Researcher: What is the target?

Modeller: A GreA/GreB family elongation factor from Ramlibacter, possibly just one domain of it.

Researcher: And the site?

Modeller: A group of strands, loops and a helix, mixing hydrophobic and charged side chains. The structures are computed, and each effect on binding is a judgement from the predicted interface, not a measurement.

Researcher: Here is the target: MQSFVPRPPGRIVTQTDYVHLTRLLREGGPELPGASEVELALREGVLLASSSVAPGVVTMGAQVFLVGDADEPPTQVTLVYPQDADSASGRISVLSPLGAGLFGLSVGETASWRAFGRVHSARIVSVLAKHANARGVAP

And the starting minibinder, our first template: SVEEAYEELLELIKGSPAMLAFFKEKFEVAKRMIRRGYLDDEGLKSFPRGVAKRFPGQRRLAKRAERKLLRVLRLVAREAEREARREGAQ

In silico complex, binder last:
């Protein structure tokens, strides 16, 4: 049995993230490098209630652990809105190339993005949601 | 060159061992992030932000050091771009 059916670059989007990111893009996001990719994810992604999203999906606020090379330790980044970005602490904007490349992907998938003339890729090895709701319980 | 710009940064802050250690660590972290593609041009601009508040008695010096660090990192990014071009020229 062949298992080579391509996994389309589909994104999983929570209803909460859909609402907030749609608002962000309307308010001034189109000039940012990742805006087109996020807009595409919102338009063509699978929209689910937050309670229906698997824990390994990269959602807003998630801590994402990445490996570029098999011999390297994972690097942690946190996916945030642009106003909360702090690259020195690994808080990356969803509208950055890396952030947009990660949004809506799942553990086991490989993100791709362009920075400084090069296409980079990294495998998502784990995802920790910041919290599942206001009460802080992950689904 | 990256080396010349980095030495200028270190020379600026050599009188403050705490700043020296801090900026050396920041530079190494940023280099790794650039190499891995975890920073882009926008991320570079903000990377040194906020460092001056860590050194409140030396705020003017810390802000000068921030600007020099940004210059060094831009040179590192240019070097990374040149390397990418050479790899693609096969």

How do they meet?

Modeller: Binder Tyr38 lies against target Leu66, Thr75, Leu98 and Trp113. Binder Ile34, Leu44, Ala77 and Glu81 surround target Phe116, while binder helix 3 meets the target's Ser87 loop.

Researcher: What about changing the binder's Asp40 to Asn, Glu83 to Gln and Glu87 to Leu? Asp40, in a loop, rests on target Pro97. In helix 4, Glu83 grazes target Arg118 and Glu87 forms a salt bridge with it.

Modeller: Predicted binding is much weaker. Asn40 only brushes the target, and Gln83 and Leu87 have no lasting contact. Losing the charge pair and the Pro97 packing could both contribute.

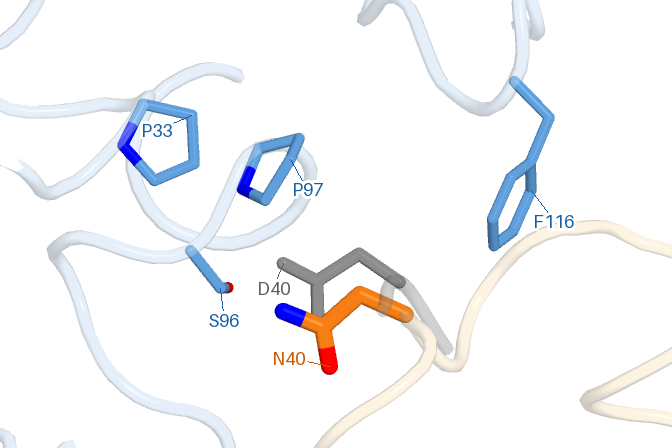
Asp40 to Asn near target Pro97 and Phe116, with the old side chain gray, the new one orange and target residues blue. Only one of the repeated predictions is pictured each time, with dashes for its possible hydrogen bonds; the discussion ignores those that don't recur across predictions.

Researcher: Take Leu44 to Ile in helix 3 and Ala80 to Val in helix 4. Leu44 sits against target Phe116, and Ala80 skims Phe116 and Arg118.

Modeller: The modelled interaction gets stronger, so this becomes the template. Both new residues meet Phe116, Val80 only lightly. Binder Asp41 joins them, binder Ala84 reaches target Gly117, and binder Ser46 hydrogen-bonds to target Ser87. The branched side chains may settle the helices around the ring, though neither can be credited alone.

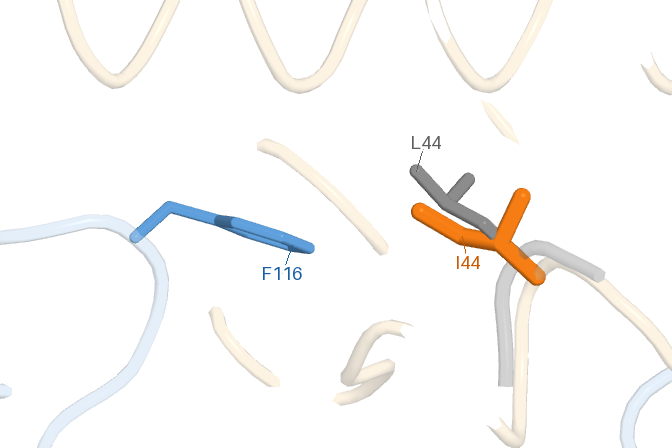
Leu44 to Ile beside target Phe116.

Researcher: And Lys26 to Leu with Arg36 to Gln, both in helix 2? Lys26 grazes target Ala88. Arg36 forms salt bridges with target Asp69 and Glu72, and a backbone hydrogen bond to target His120.

Modeller: Predicted affinity is essentially unchanged. Leu26 has no steady partner, and Gln36 keeps just the backbone bond. The salt bridges seem dispensable, perhaps because water competes for those charges.

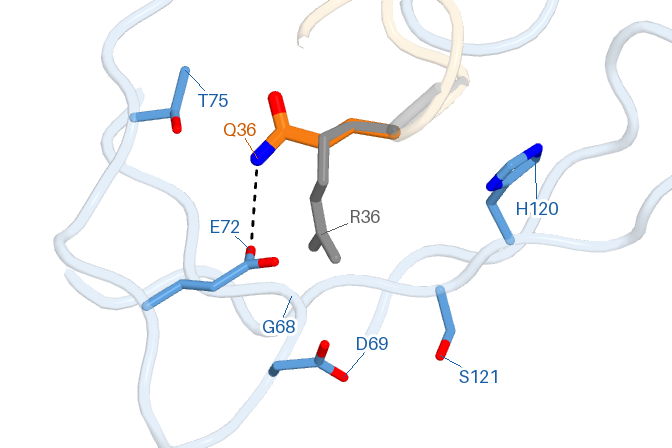
Arg36 to Gln near target Asp69, Glu72 and His120.

Researcher: Suppose we change that same Arg36 to Lys, and Leu39 to Lys. Leu39, in the loop, lightly touches target Ser87, Ile92, Ala115 and Phe116.

Modeller: Predicted affinity decreases sharply. The complex is too uncertain to assign contacts. Since glutamine is tolerated at 36, I suspect Lys39, which would bring a charge into largely hydrophobic surroundings.

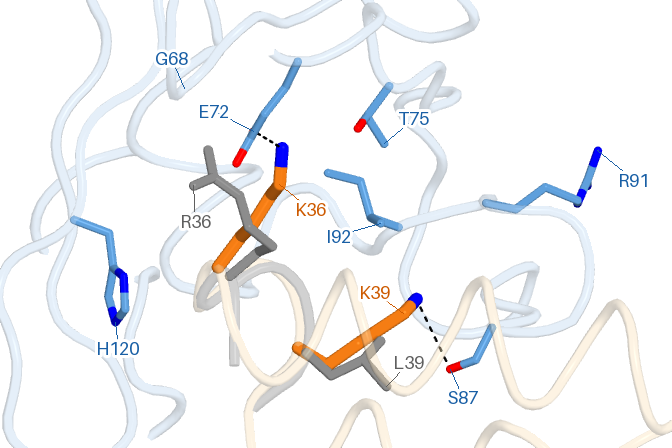
Arg36 to Lys and Leu39 to Lys, with target Glu72, Ser87, Ile92 and His120.

Researcher: What of Phe47 to Tyr, Leu61 to Ile and Ala84 to Glu? Phe47, in helix 3, covers target Ser87 and Ala88. In helix 4, Leu61 is off the interface and Ala84 meets target Gly117.

Modeller: The modelled interaction stays about level. Tyr47 preserves the ring's packing, and Ile61 remains out of contact. Glu84 adds a salt bridge to target Arg118, possibly redundant with binder Glu87 nearby.

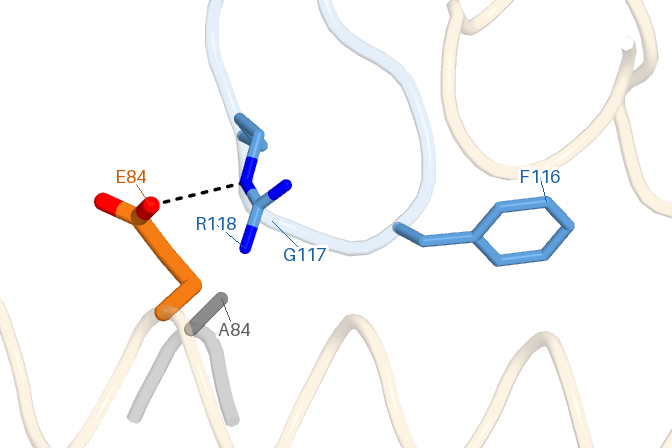
Ala84 to Glu near target Gly117 and Arg118.

Researcher: How about Glu81 to Gln and Glu83 to Asp? Glu81 leans on target Phe116, and Glu83 brushes target Arg118.

Modeller: Predicted binding hardly moves. Both contacts persist, although binder Ile34 slips off Phe116. Position 81 probably contributes through its carbon atoms rather than its charge.

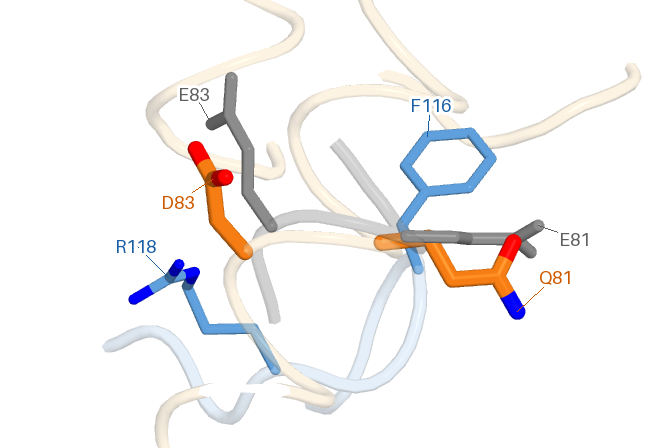
Glu81 to Gln and Glu83 to Asp beside target Phe116 and Arg118.

Researcher: Consider Arg36 to Ser with Tyr38 to Arg. Arg36 has its salt bridges, and loop residue Tyr38 spans target Leu66, Thr75, Leu98 and Trp113.

Modeller: Predicted affinity is about the same. Ser36 keeps the backbone bond, and Arg38 still lies on Thr75 and Leu98, its long chain perhaps partly replacing the ring. Target Ser87 loses hydrogen bonds from binder Gly43 and Ser46 but gains packing from binder Met33.

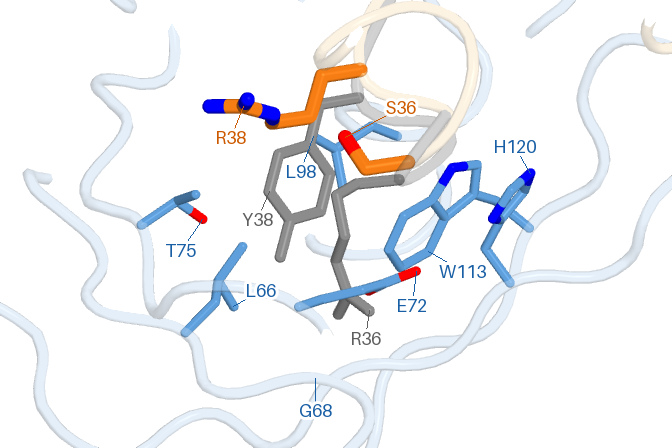
Tyr38 to Arg and Arg36 to Ser, with target Leu66, Thr75, Leu98 and Trp113.

Researcher: What happens with Lys26 to Met, Ile44 to Leu and Glu81 to Arg? Lys26 skims target Ala88, and the others press on target Phe116.

Modeller: There is little change in predicted binding. Met26 settles on Ala88, and binder Arg36 hydrogen-bonds to target Thr75. Leu44 and Arg81 hold Phe116, but binder Asp41 lets go. Gains and losses may cancel.

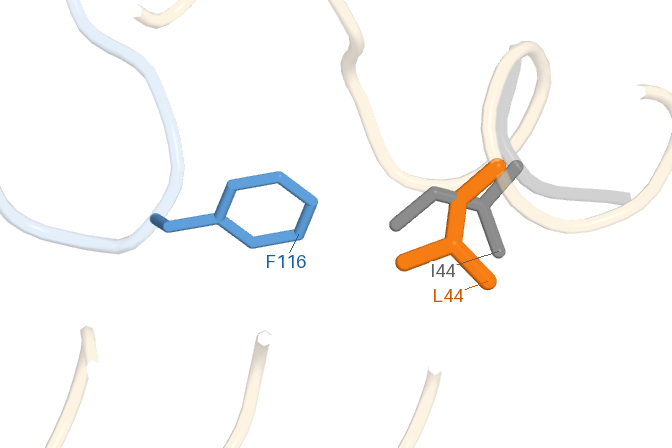
Ile44 to Leu against target Phe116.

Researcher: And Asp41 to Glu alone? That helix 3 residue sits against target Phe116.

Modeller: The modelled interaction holds steady. Glu41 only grazes the ring, suggesting this contact matters little.

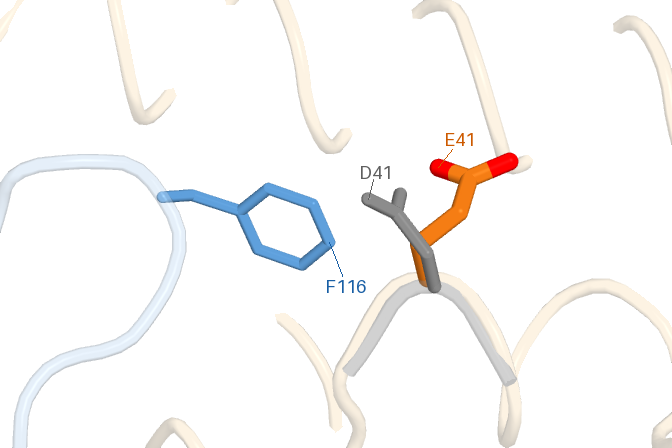
Asp41 to Glu beside target Phe116.

Researcher: Take Arg36 to Asp, Asp40 to Asn and Glu81 to Ala. The originals meet target Asp69, Glu72 and His120, target Pro97, and target Phe116, respectively.

Modeller: The modelled interaction gets far weaker. Asp36 retains only the backbone bond, Asn40 and Ala81 keep their partners, and binder Ala84 leaves target Gly117. Asp36 may be repelled by the acidic patch. Asn40 is also suspect, having appeared in an earlier mutant with much weaker predicted binding.

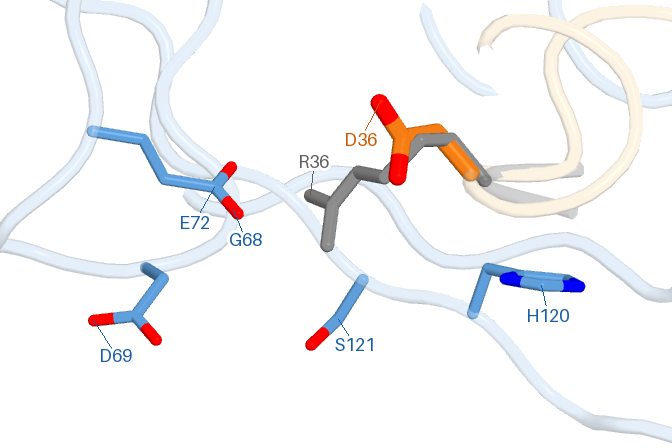
Arg36 to Asp near target Asp69, Glu72 and His120.

Researcher: What about Leu20 to Lys, Lys26 to Met and Ile44 to Leu? Leu20, in helix 2, has no steady target contact. Lys26 brushes target Ala88, and Ile44 rests on target Phe116.

Modeller: Predicted affinity increases, making this the template. Met26 lies on Ala88, and Leu44 holds Phe116 while binder Asp41 releases it. Binder Ser46 bonds to the backbone of target Ser87, and binder Lys53 forms a salt bridge with target Asp86. That loop seems better held. Yet Met26 and Leu44 brought no gain alongside Arg81, so keeping Glu81 or adding Lys20 may matter, though Lys20 stays off the target.

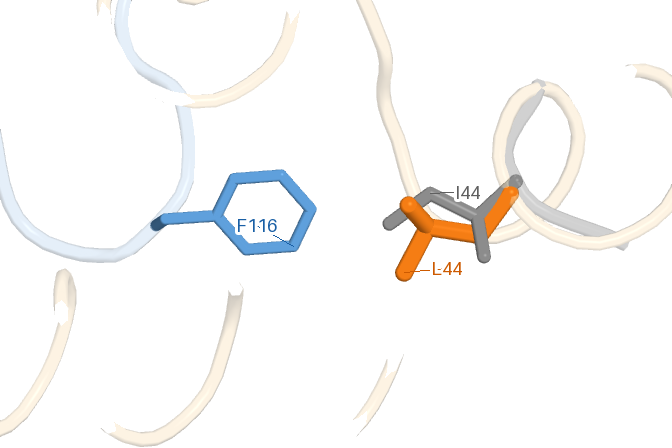
Ile44 to Leu next to target Phe116.

Researcher: Now Met33 to Leu, Tyr38 to His and Ala77 to Met? Met33, in helix 2, grazes target Ser87 and Ile92. Tyr38 covers the target's Leu66 patch, and Ala77, in helix 4, meets target Phe116.

Modeller: Predicted binding is far weaker. Leu33 loses Ile92, and His38 loses Leu66. Met77 touches Phe116 while binder Leu44 comes away, and binder Ser46 and Phe47 lose hydrogen bonds to Ser87. Arg38 also lacked Leu66 without penalty, so crowding by the larger Met77 is plausible, though not isolated.

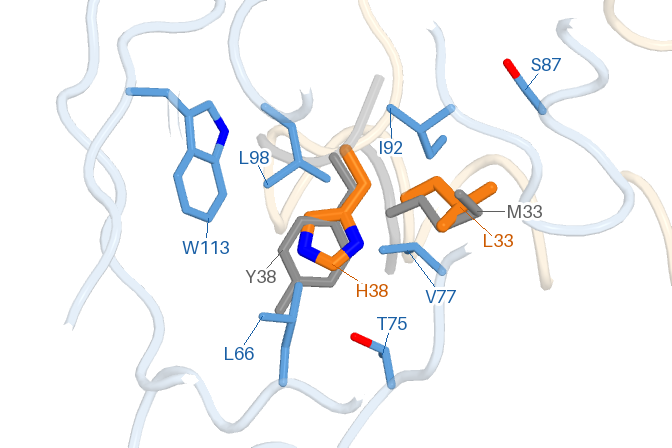
Tyr38 to His and Met33 to Leu, with target Leu66, Ser87, Ile92 and Trp113.

Researcher: How does Arg36 to Ala with Lys53 to Glu fare? Arg36 pairs with target Glu72, and Lys53, in helix 3, with target Asp86.

Modeller: Predicted affinity decreases. Ala36 keeps its backbone bond, but Glu53 has no partner. Binder Met26 leaves target Ala88 and hydrogen bonds to target Ser87 disappear, although binder Glu83 pairs with target Arg118. Since other neutral residues are tolerated at 36, the charge reversal facing Asp86 is the likelier cause.

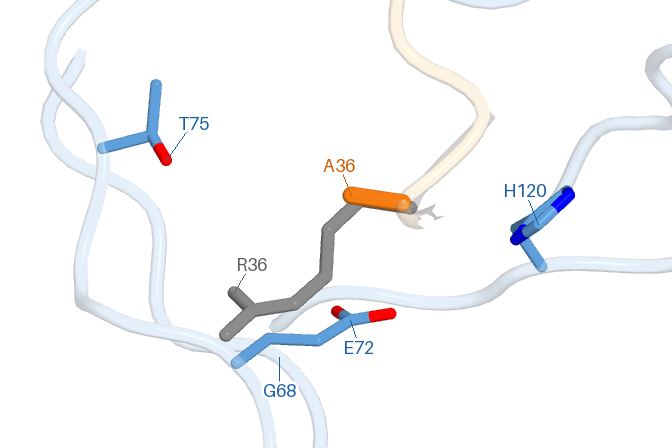
Arg36 to Ala near target Glu72 and His120.

Researcher: And Glu42 to Asp? This helix 3 residue only skims target Leu32.

Modeller: The modelled interaction gets weaker. Asp42 still skims Leu32, but binder Met26, Ser46 and Lys53 lose their holds on target Ala88, Ser87 and Asp86. Aspartate generally favors helices less than glutamate, so helix 3 may shift.

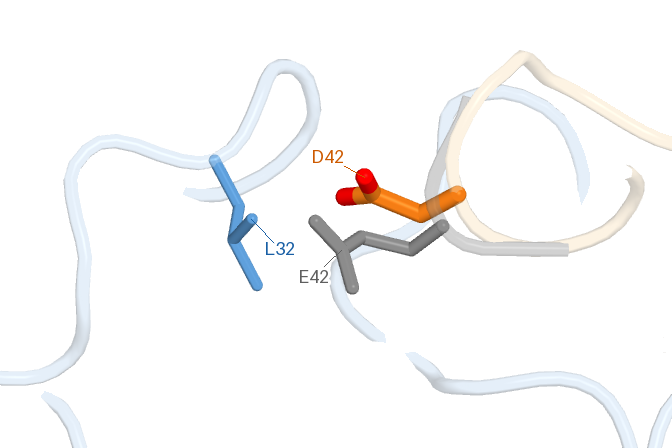
Glu42 to Asp beside target Leu32.

Researcher: Consider Glu42 to Gln, Phe47 to Met and Glu81 to Arg. Glu42 grazes target Leu32, Phe47 covers target Ser87 and Ala88, and Glu81 meets target Phe116.

Modeller: Predicted affinity decreases steeply. Arg81 stays on Phe116, but Gln42 loses Leu32, and Met47 loses Ala88 and a backbone bond to Ser87. Binder Met26, Ser46 and Lys53 again lose their holds. That target loop may need a flat ring against it, though the other substitutions could contribute.

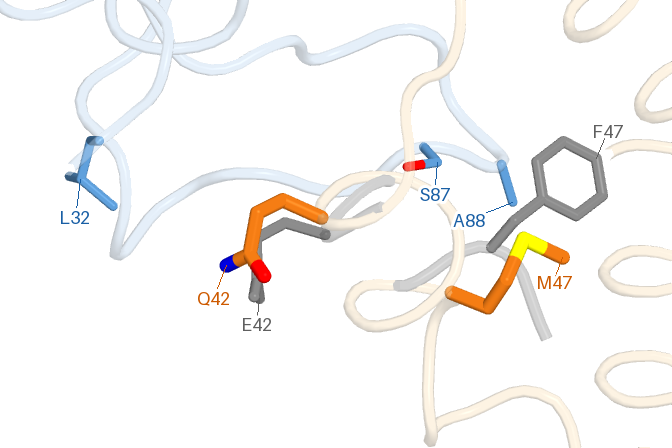
Phe47 to Met and Glu42 to Gln, with target Leu32, Ser87 and Ala88.

Researcher: What of Ser16 to Ala, in a binder loop with no steady target contact?

Modeller: Predicted binding is weaker. Ala16 is also off the interface, so contacts don't explain it. Serine might cap the following helix.

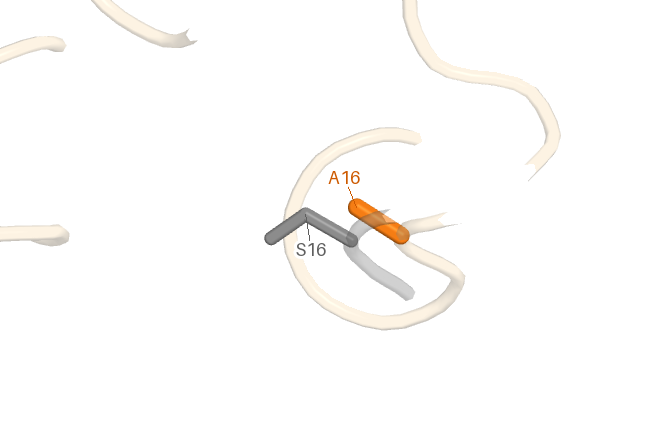
Ser16 to Ala, with no target residue close enough to draw.

Researcher: And Pro48 to Ala? It lies in helix 3, also without a lasting target contact.

Modeller: Predicted binding is stronger, and the substitution is kept. Ala48 stays off the target, but binder Ser46 gains hydrogen bonds to the backbone of target Ala85 and Asp86. Binder Arg36 bonds to target Thr75, while binder Phe47 loses its backbone bond to target Ser87. Removing proline probably makes the helix more regular, positioning Ser46 better.

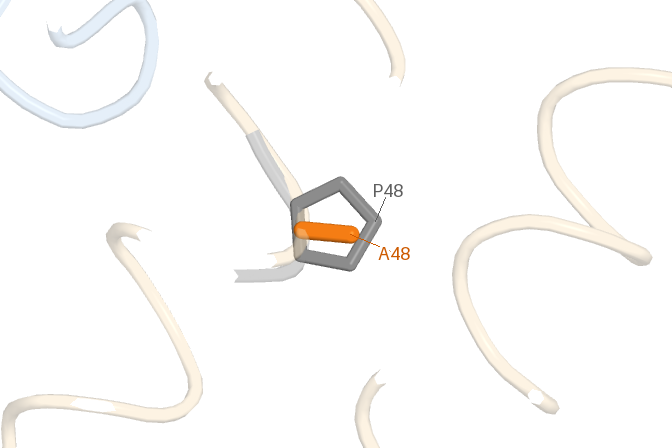
Pro48 to Ala, with no target residue close enough to draw.

Researcher: Which design is best overall?

Modeller: That mutant: SVEEAYEELLELIKGSPAMKAFFKEMFEVAKRMIRRGYLDDEGLKSFARGVAKRFPGQRRLAKRAERKLLRVLRLVAREVEREARREGAQ

Relative to the start, it carries Leu20 to Lys, Lys26 to Met, Pro48 to Ala and Ala80 to Val. Its predicted binding is much stronger, and the interface is modelled with confidence.

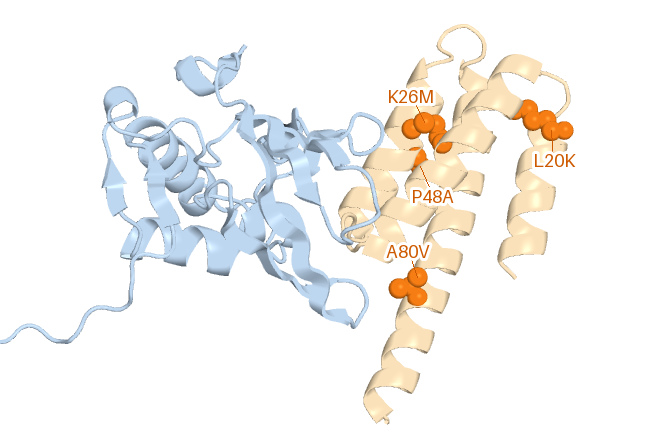
The final complex, with the target pale blue, the binder pale orange and side chains that differ from the start as orange spheres.

Researcher: So what does this target want from a binder?

Modeller: The predictions favor a firm hold on the target loop from Ala85 to Ala88, using binder Ser46 for hydrogen bonds, an aromatic at 47, Met26 for packing and Lys53 opposite target Asp86. Behind those, they favor Ala48 over proline, Glu42 over aspartate and Ser16 over alanine.

Around target Phe116, they favor hydrophobic packing from binder Ile34, leucine or isoleucine at 44, and probably a small residue at 77. Binder Tyr38 suits the target's hydrophobic strand patch, although arginine is tolerated. Position 36 keeps its backbone bond to target His120 with varied side chains. Binder Asp40 against target Pro97 and binder Glu87 opposite target Arg118 look worth keeping.

On less certain evidence from combined substitutions, the predictions disfavor acids at binder positions 36 and 53, a charge at 39, and losing the ring at 47.